The target is a metal-dependent phosphohydrolase from Actinomycetes.

Target sequence: MDNPLGLPGSPAATALLAELEARWSEPHRRYHTRAHLHAVLTAIDTLAAHADDLLAVRLAAWFHDAVYEGRPGLDEERSAQLAHTRLTACGYPRAAEVARLVRVTATHIPGDRDAAVLCDADLSILGAPPAAYDRYSHAIRQEYHHVPTDLFKTGRAEVLTRLLAKGPLFHTPTAQSLWTEQATKNLARELAFLGI

Starting nanobody, numbered sequentially: QWQLVESGGGLVQAGGSLRLSCTASGFTVSDYIMGWYRQTAGNEREWVAAILRSGRTLYADSVKGRFTISRDNAKNTVYLQMNSLKPEDTAVYYCAALQMMGPTKPSIHYYWGQGTPVTVSS

In silico complex, binder last:
Amino acid sequence: MDNPLGLPGSPAATALLAELEARWSEPHRRYHTRAHLHAVLTAIDTLAAHADDLLAVRLAAWFHDAVYEGRPGLDEERSAQLAHTRLTACGYPRAAEVARLVRVTATHIPGDRDAAVLCDADLSILGAPPAAYDRYSHAIRQEYHHVPTDLFKTGRAEVLTRLLAKGPLFHTPTAQSLWTEQATKNLARELAFLGI
Amino acid sequence: QWQLVESGGGLVQAGGSLRLSCTASGFTVSDYIMGWYRQTAGNEREWVAAILRSGRTLYADSVKGRFTISRDNAKNTVYLQMNSLKPEDTAVYYCAALQMMGPTKPSIHYYWGQGTPVTVSS
Repeated sequence: MDNPLGLPGSPAATALLAELEARWSEPHRRYHTRAHLHAVLTAIDTLAAHADDLLAVRLAAWFHDAVYEGRPGLDEERSAQLAHTRLTACGYPRAAEVARLVRVTATHIPGDRDAAVLCDADLSILGAPPAAYDRYSHAIRQEYHHVPTDLFKTGRAEVLTRLLAKGPLFHTPTAQSLWTEQATKNLARELAFLGI
Repeated sequence: QWQLVESGGGLVQAGGSLRLSCTASGFTVSDYIMGWYRQTAGNEREWVAAILRSGRTLYADSVKGRFTISRDNAKNTVYLQMNSLKPEDTAVYYCAALQMMGPTKPSIHYYWGQGTPVTVSS
């Protein structure tokens, strides 16, 4: 993993990589770990033909959950601000674009090709084999163990219902071909399991 | 700024009916999952019913066929019509607003009202 960020070598880039690796290794994380980050980066590479600025998309993946404190909306905004600040310090000329892409992961409603690649990659777990999907679902529940069980089940059921009712789950042709069928099955299976 | 105010609780005989109301201020009820929960002393709150942003309704098995949740967007209010009440329905009833977004980073914000007590006498 030489030069994982794809930035020109510098003390600032070296310090940034160390910071990001520490953040992604935080002990409260169950799903949003280094494994998730690497899965998203792998998915971005699978979708690379659909990206206009692949480096910006990969950097956005490194930052998209860099702040993960259980405060959705706020976490994504703080992650975007971190990306802007740190990439500017590294002399990266498109820090604002990376920050914009990070903000899109709060909603997964992409407005352009690069956002579509990032959003599809971030949601690629939905199309995983059943065992991997079930591990993800369990890990998410554990990250939110502090939420009363009935309230969490109600909210989760609505998210899954909306994903099944609204289309498309994925926005790039490659992600649609690879993941939509299995994702539909996975979402329906979890929804049935919730007993709502 | 967020407020949920429950009303309509009270004492009622078994077999009777009550209608609970939950009026929201500071947000629009149709933008959230709205739910009713109940709690007896020493126990966790138990989910009773929910109305989703789509308008779809969900019920716990213990209340299906007896309770109906509804929403009046013009009044920014959610209702729980409770019929055929049983002594085991005795609890403090809480309204909750929930927003959950995204399958991988659930954005979970919930607010509870102060509760409205319901006593069902035998």

All structures and effects on binding here are computed predictions, not measurements.

## Positions 99 and 109

Problem: How do the binder edits glutamine 99 to aspartate and histidine 109 to glutamine alter recognition?

Solution: Predicted recognition is about unchanged, so the starting design remains the baseline. In CDR3, position 99 makes no lasting contact and position 109 only grazes target Pro72, before and after.

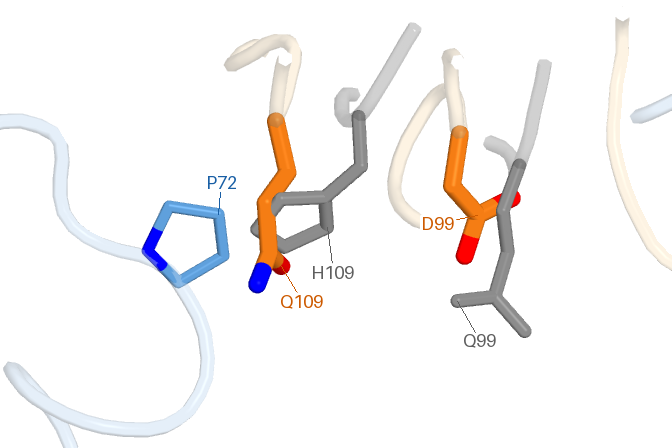
Glutamine 99 to aspartate and histidine 109 to glutamine, with target Pro72; old side chains are gray, new ones orange and target residues blue. Throughout, dashed lines are the polar contacts of just the one model drawn; some don't hold up in repeat predictions, and the text doesn't count them.

## Positions 33 and 52

Problem: Up, down, or flat: binding after isoleucine 33 to serine and leucine 52 to arginine?

Solution: Down, as modelled, with no reliable placement. Binder Ile33 in CDR1 skims target Gly155 and Glu158, and Leu52 in CDR2 rests against that glutamate. Losing either hydrophobic side chain could be responsible.

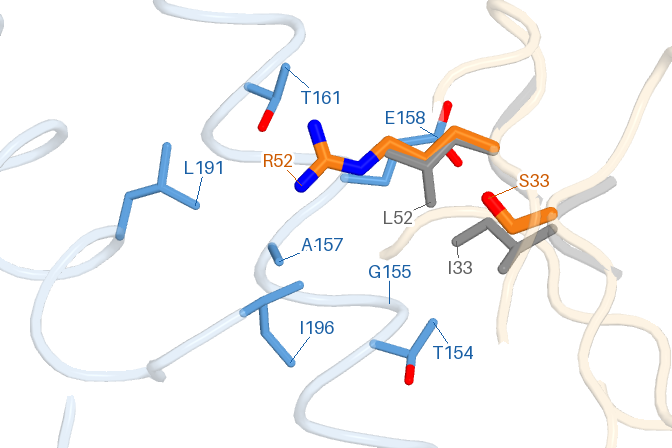
Isoleucine 33 to serine and leucine 52 to arginine, overlaid on the baseline pose near target Gly155 and Glu158.

## Positions 53 and 110

Problem: Would you keep or drop the variant with arginine 53 to aspartate and tyrosine 110 to glutamine?

Solution: Keep it as the new baseline; predicted binding improves greatly. In CDR2, Arg53 forms a salt bridge with target Glu158 but sits near the like-charged Arg162. Aspartate reverses this, bridging to Arg162 while lying near Glu158. Binder position 110 shifts from target Val147 to His146, and CDR2 gains packing against target Leu151 and Thr154. The reversed charge may seat that loop better, though neither edit is tested alone.

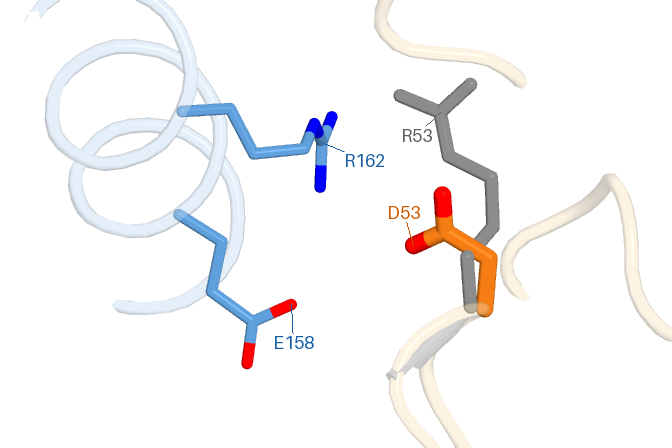
Arginine 53 to aspartate beside target Glu158 and Arg162, with the old binder overlaid on the new pose.

## Valine at 52

Problem: Is the interaction likely to be reinforced by changing leucine 52 to valine?

Solution: No, it is predicted to weaken. Leucine touches target Leu151 and Thr154, whereas the shorter valine reaches only Thr154. Binder Ala50, Arg56 and Leu58 also lose contact there, suggesting that leucine's reach steadies CDR2 on this helix.

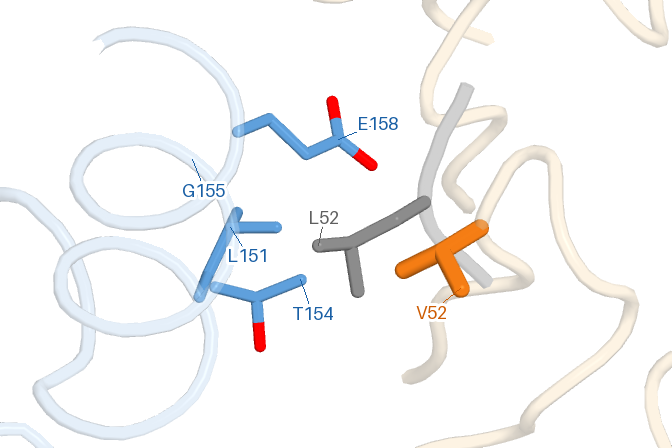
Leucine 52 to valine, with target Leu151 and Thr154.

## Lysine at 52

Problem: How does changing leucine 52 to lysine alter recognition?

Solution: Predicted recognition worsens sharply, and no dependable pose emerges. A charged side chain probably suits the packing against target Leu151 and Thr154 poorly, consistent with the earlier arginine variant.

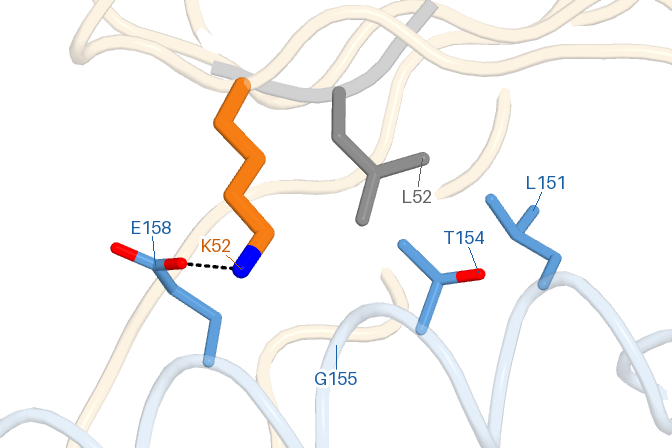
Leucine 52 to lysine, with target Leu151, Thr154 and Glu158.

## Position 54

Problem: Up, down, or flat: binding after serine 54 to aspartate?

Solution: Far down in the prediction, with the pose uncertain. Binder Ser54 hydrogen-bonds to target Glu158. Aspartate replaces the donor with a negative charge that likely repels the glutamate, especially with binder Asp53 already nearby.

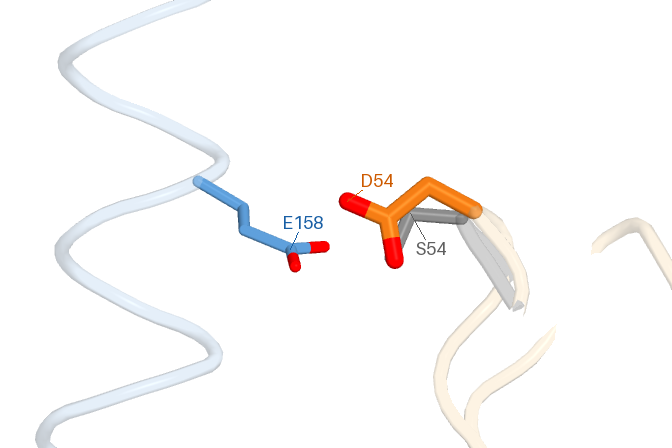
Serine 54 to aspartate, overlaid on the baseline pose beside target Glu158.

## Positions 50 and 107

Problem: Would you keep or drop alanine 50 to tyrosine with serine 107 to phenylalanine?

Solution: Drop it; modelled binding suffers. Tyrosine retains CDR2's contact with target Leu151. In CDR3, phenylalanine loses serine's backbone hydrogen bond to target Tyr144 and only brushes Pro72. Binder Met100 also leaves target Tyr144 and Phe152, so the added bulk may displace the loop.

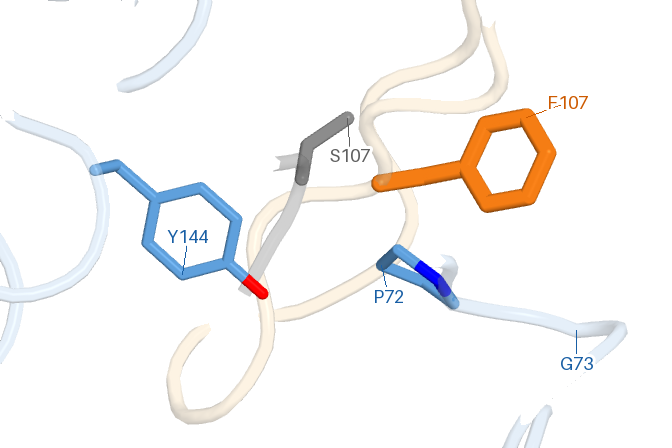
Serine 107 to phenylalanine, with target Pro72 and Tyr144.

## Positions 53 and 54

Problem: Are aspartate 53 to phenylalanine and serine 54 to tyrosine likely to reinforce the interaction?

Solution: No, they are expected to undermine it. Both rings lie against target Arg162, and phenylalanine also meets Glu158 and Val159. This packing and a new backbone bond apparently cannot replace aspartate's salt bridge and serine's hydrogen bond.

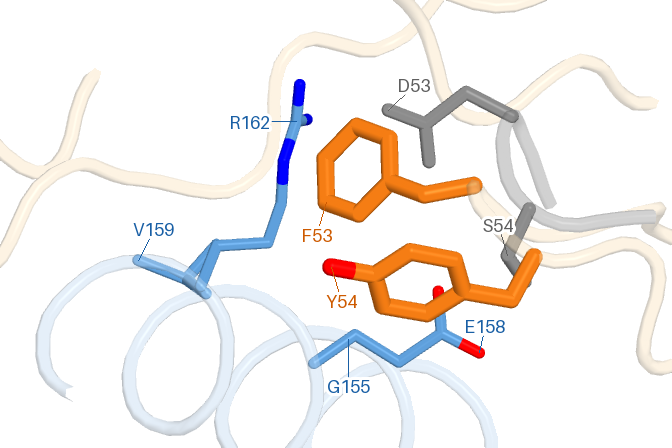
Aspartate 53 to phenylalanine and serine 54 to tyrosine, with target Glu158 and Arg162.

## Positions 98 and 107

Problem: How do leucine 98 to tryptophan and serine 107 to phenylalanine alter recognition?

Solution: Computed recognition worsens. CDR3 position 98 moves from target Val147 to Leu151. Phenylalanine leaves target Pro72 for a patch including Tyr144 and Phe152, which binder Met100 vacates. The new contacts seem to displace useful ones.

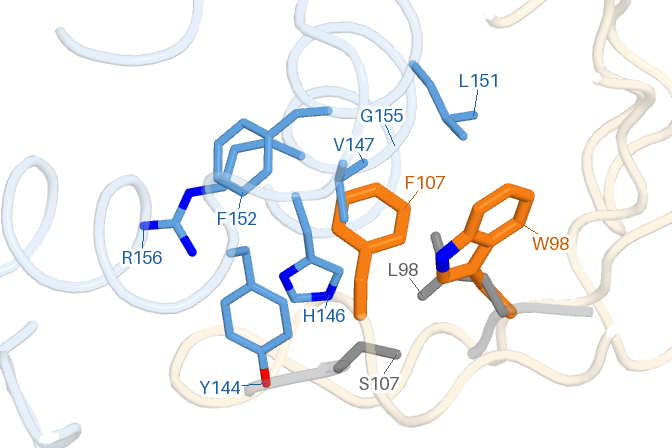
Leucine 98 to tryptophan and serine 107 to phenylalanine, with target Tyr144, Leu151 and Phe152.

## Positions 54 and 103

Problem: Up, down, or flat: binding after serine 54 to asparagine and proline 103 to phenylalanine?

Solution: Steeply down, as predicted, without a trustworthy pose. Binder Pro103 nestles against target Leu126 and Leu163, its backbone bonding to Tyr136 and Arg156. Disturbing this CDR3 anchor, or serine's bond to target Glu158, could explain the loss.

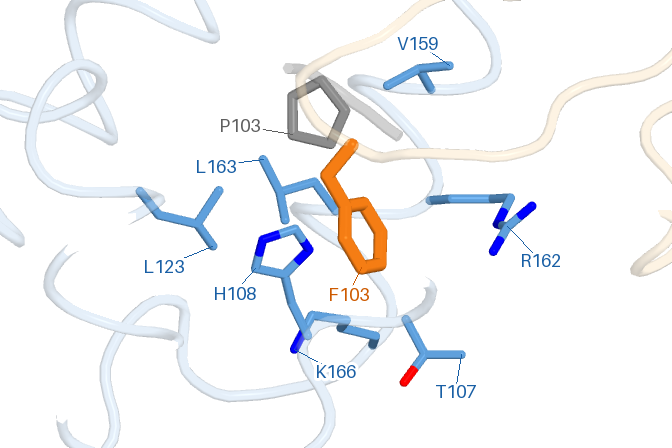
Proline 103 to phenylalanine, with target Leu123, Val159 and Leu163.

## Positions 101 and 103

Problem: Would you keep or drop methionine 101 to phenylalanine with proline 103 to valine?

Solution: Either way; predicted binding hardly shifts, and the baseline stays. Valine preserves proline's packing and both backbone bonds, suggesting that another compact side chain can serve. Position 101 trades target Pro72 and Ala106 for the patch around Phe152.

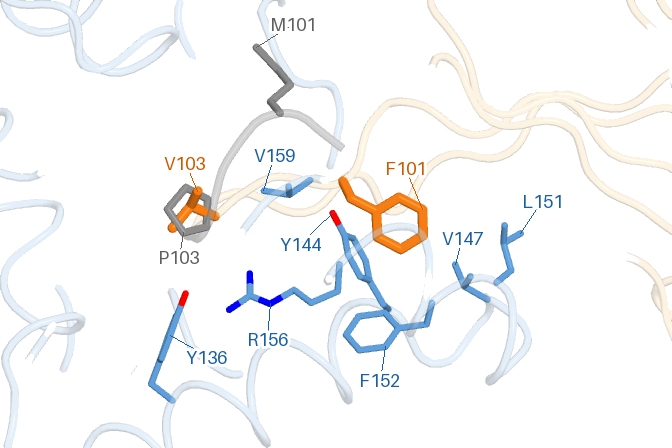
Methionine 101 to phenylalanine and proline 103 to valine, with target Tyr136, Phe152 and Arg156.

## Positions 101 and 102

Problem: Are methionine 101 to arginine and glycine 102 to asparagine likely to reinforce the interaction?

Solution: Yes, it is predicted to strengthen, and this becomes the baseline. Arginine gives up methionine's packing and merely grazes target Val159 and Arg162. Where glycine makes only glancing contact, asparagine hydrogen-bonds to the backbone of target Thr105. That bond may help, as may new packing by binder Met100 and Pro103, but the edits' contributions cannot be separated.

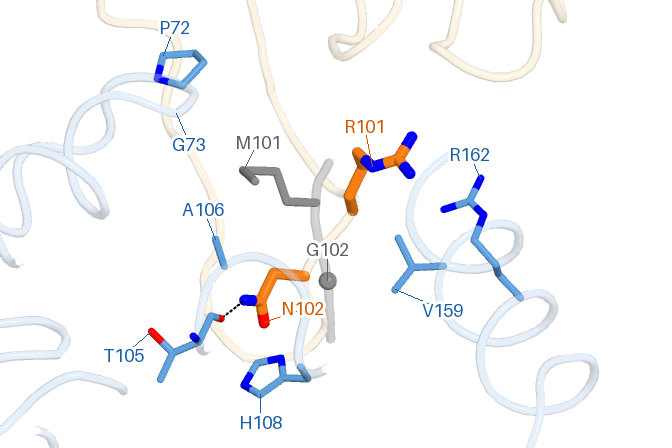
Methionine 101 to arginine and glycine 102 to asparagine, with target Thr105, Val159 and Arg162.

## Positions 53 and 103

Problem: How do aspartate 53 to tryptophan and proline 103 to tyrosine alter recognition?

Solution: Modelled recognition worsens. Tryptophan removes the like charge near target Glu158 and lies along its helix. Tyrosine adds contact with target Leu123 but loses the backbone bond to Arg156. Other CDR3 contacts also disappear, perhaps because the rings unseat the loop.

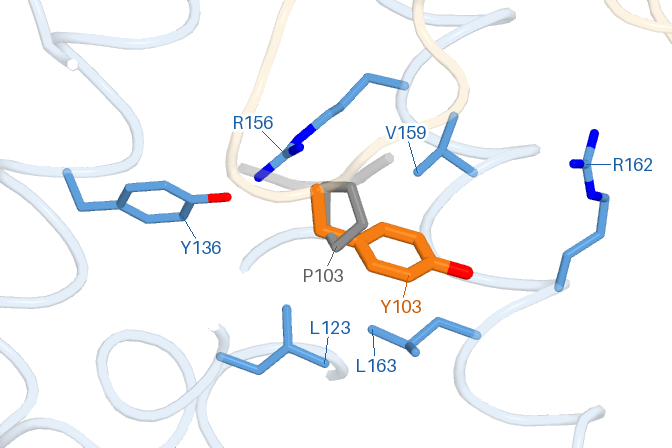
Proline 103 to tyrosine, with target Leu123, Tyr136 and Arg156.

## Positions 104 and 107

Problem: Up, down, or flat: binding after threonine 104 to glutamine and serine 107 to histidine?

Solution: Down, by prediction. Glutamine gains hydrogen bonds to target Tyr31 and Asp122 but loses threonine's packing against Tyr136. Histidine stays on target Pro72 without serine's backbone bond to Tyr144. The losses may outweigh the gains.

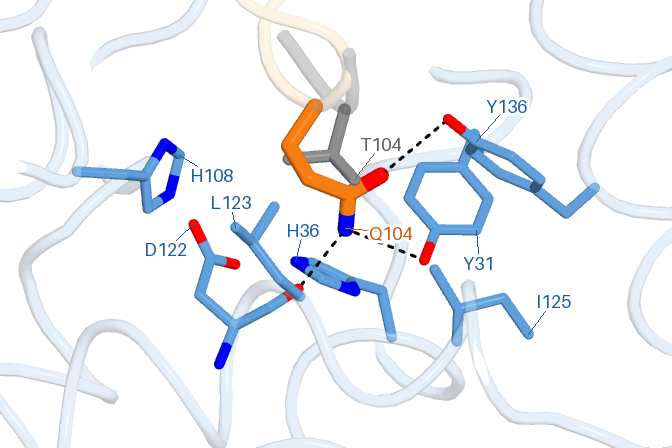
Threonine 104 to glutamine, with target Tyr31, Asp122 and Tyr136.

## Position 108

Problem: Would you keep or drop the isoleucine 108 to alanine variant?

Solution: Keep it; computed binding improves, making it the baseline. This CDR3 position retains its backbone bond with target Gly70 but stops packing against it, and binder Lys105 loses a hydrogen bond to target Thr105. These contacts do not explain the gain.

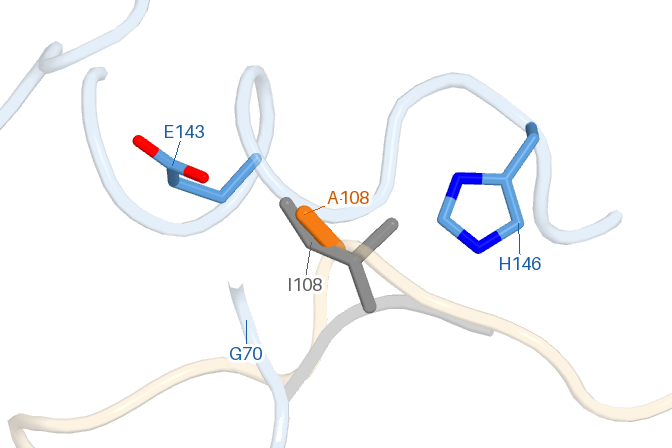
Isoleucine 108 to alanine, with target Gly70, Glu143 and His146.

## Position 109

Problem: Is the interaction likely to be reinforced by changing histidine 109 to glutamine?

Solution: No, it is expected to stay much the same, so histidine remains. Packing shifts from target Arg71 to Gly70, while the backbone bond with Gly70 persists and may matter more than the side chain.

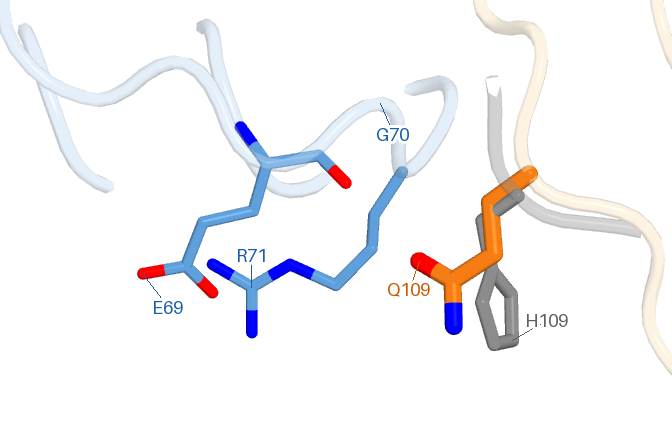
Histidine 109 to glutamine, with target Gly70 and Arg71.

## Positions 50 and 107 revisited

Problem: How do alanine 50 to tryptophan and serine 107 to valine alter recognition?

Solution: Predicted recognition worsens greatly. The positions still touch target Leu151 and Pro72 respectively, but the backbone bond to Tyr144 disappears, as does packing against Tyr136 and His146. Either larger side chain might shift the binder.

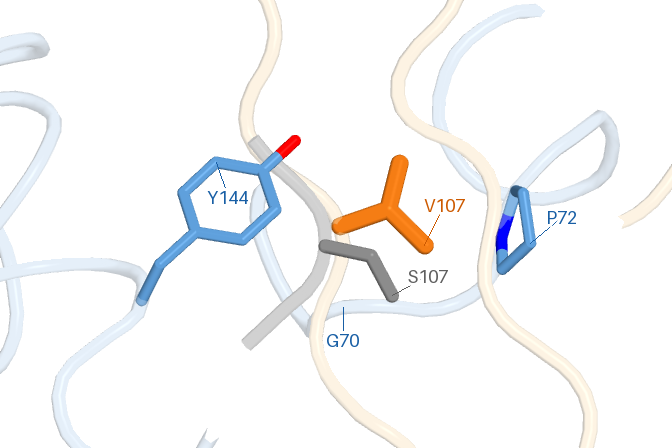
Serine 107 to valine, with target Pro72 and Tyr144.

## Positions 100 and 101

Problem: Up, down, or flat: binding after methionine 100 to tyrosine and arginine 101 to histidine?

Solution: Far down, as computed. Tyrosine keeps methionine's contacts with target Tyr144, Phe152 and Gly155 but loses Arg156. Histidine replaces arginine's faint contacts with a bond to the backbone of target Ala106, yet other CDR3 packing falls away. A rigid ring may fit less well than flexible methionine.

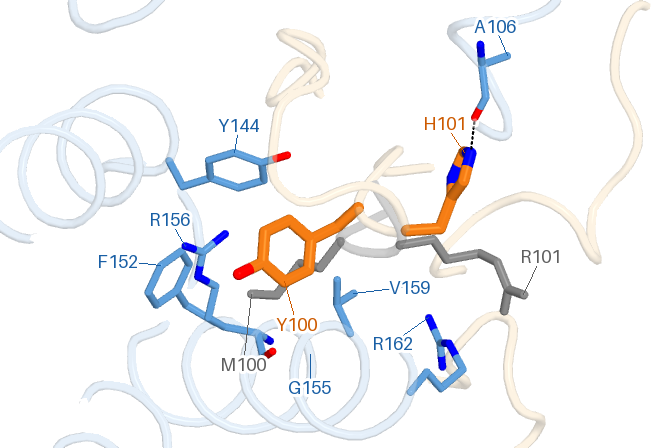
Methionine 100 to tyrosine and arginine 101 to histidine, with target Ala106, Phe152 and Arg156.

## What the target wants

The best design is predicted to bind far better than the start: QWQLVESGGGLVQAGGSLRLSCTASGFTVSDYIMGWYRQTAGNEREWVAAILDSGRTLYADSVKGRFTISRDNAKNTVYLQMNSLKPEDTAVYYCAALQMRNPTKPSAHQYWGQGTPVTVSS

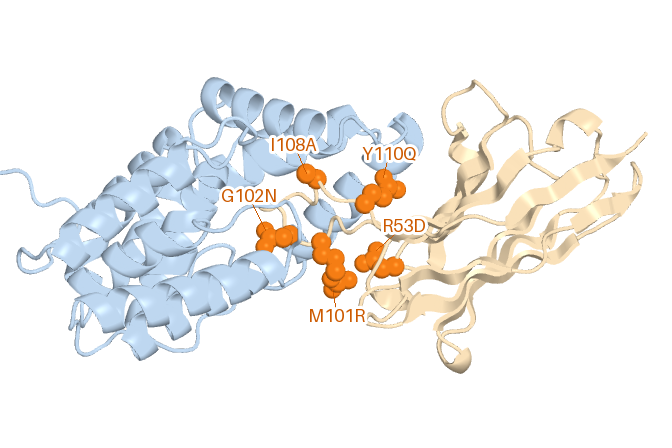
The final complex, with the target pale blue, the binder pale orange and changed side chains as orange spheres.

This binder carries forward Asp53, Arg101, Asn102, Ala108 and Gln110.

In CDR2, the predictions favor hydrophobic Leu52 against target Leu151 and Thr154, an acidic residue at 53 facing target Arg162, and a small hydrogen-bond donor, Ser54, for target Glu158.

In CDR3, they favor flexible Met100 against target Tyr144 and Phe152, polar Asn102 reaching the target's backbone, and compact residues at 103, 104, 107 and 108. The backbones of these last four bond to target Tyr136, Arg156, His32, Tyr144 and Gly70. Binder Lys105 pairs with target Asp65 and binder Pro106 adds packing, though neither is varied.

The predictions argue against shortening or charging position 52 and against an acid at 54. Variants with aromatic rings at 50, 53 or 107 also fare worse, although always with a second edit. Overall, they favor preserving backbone hydrogen bonds over adding bulk.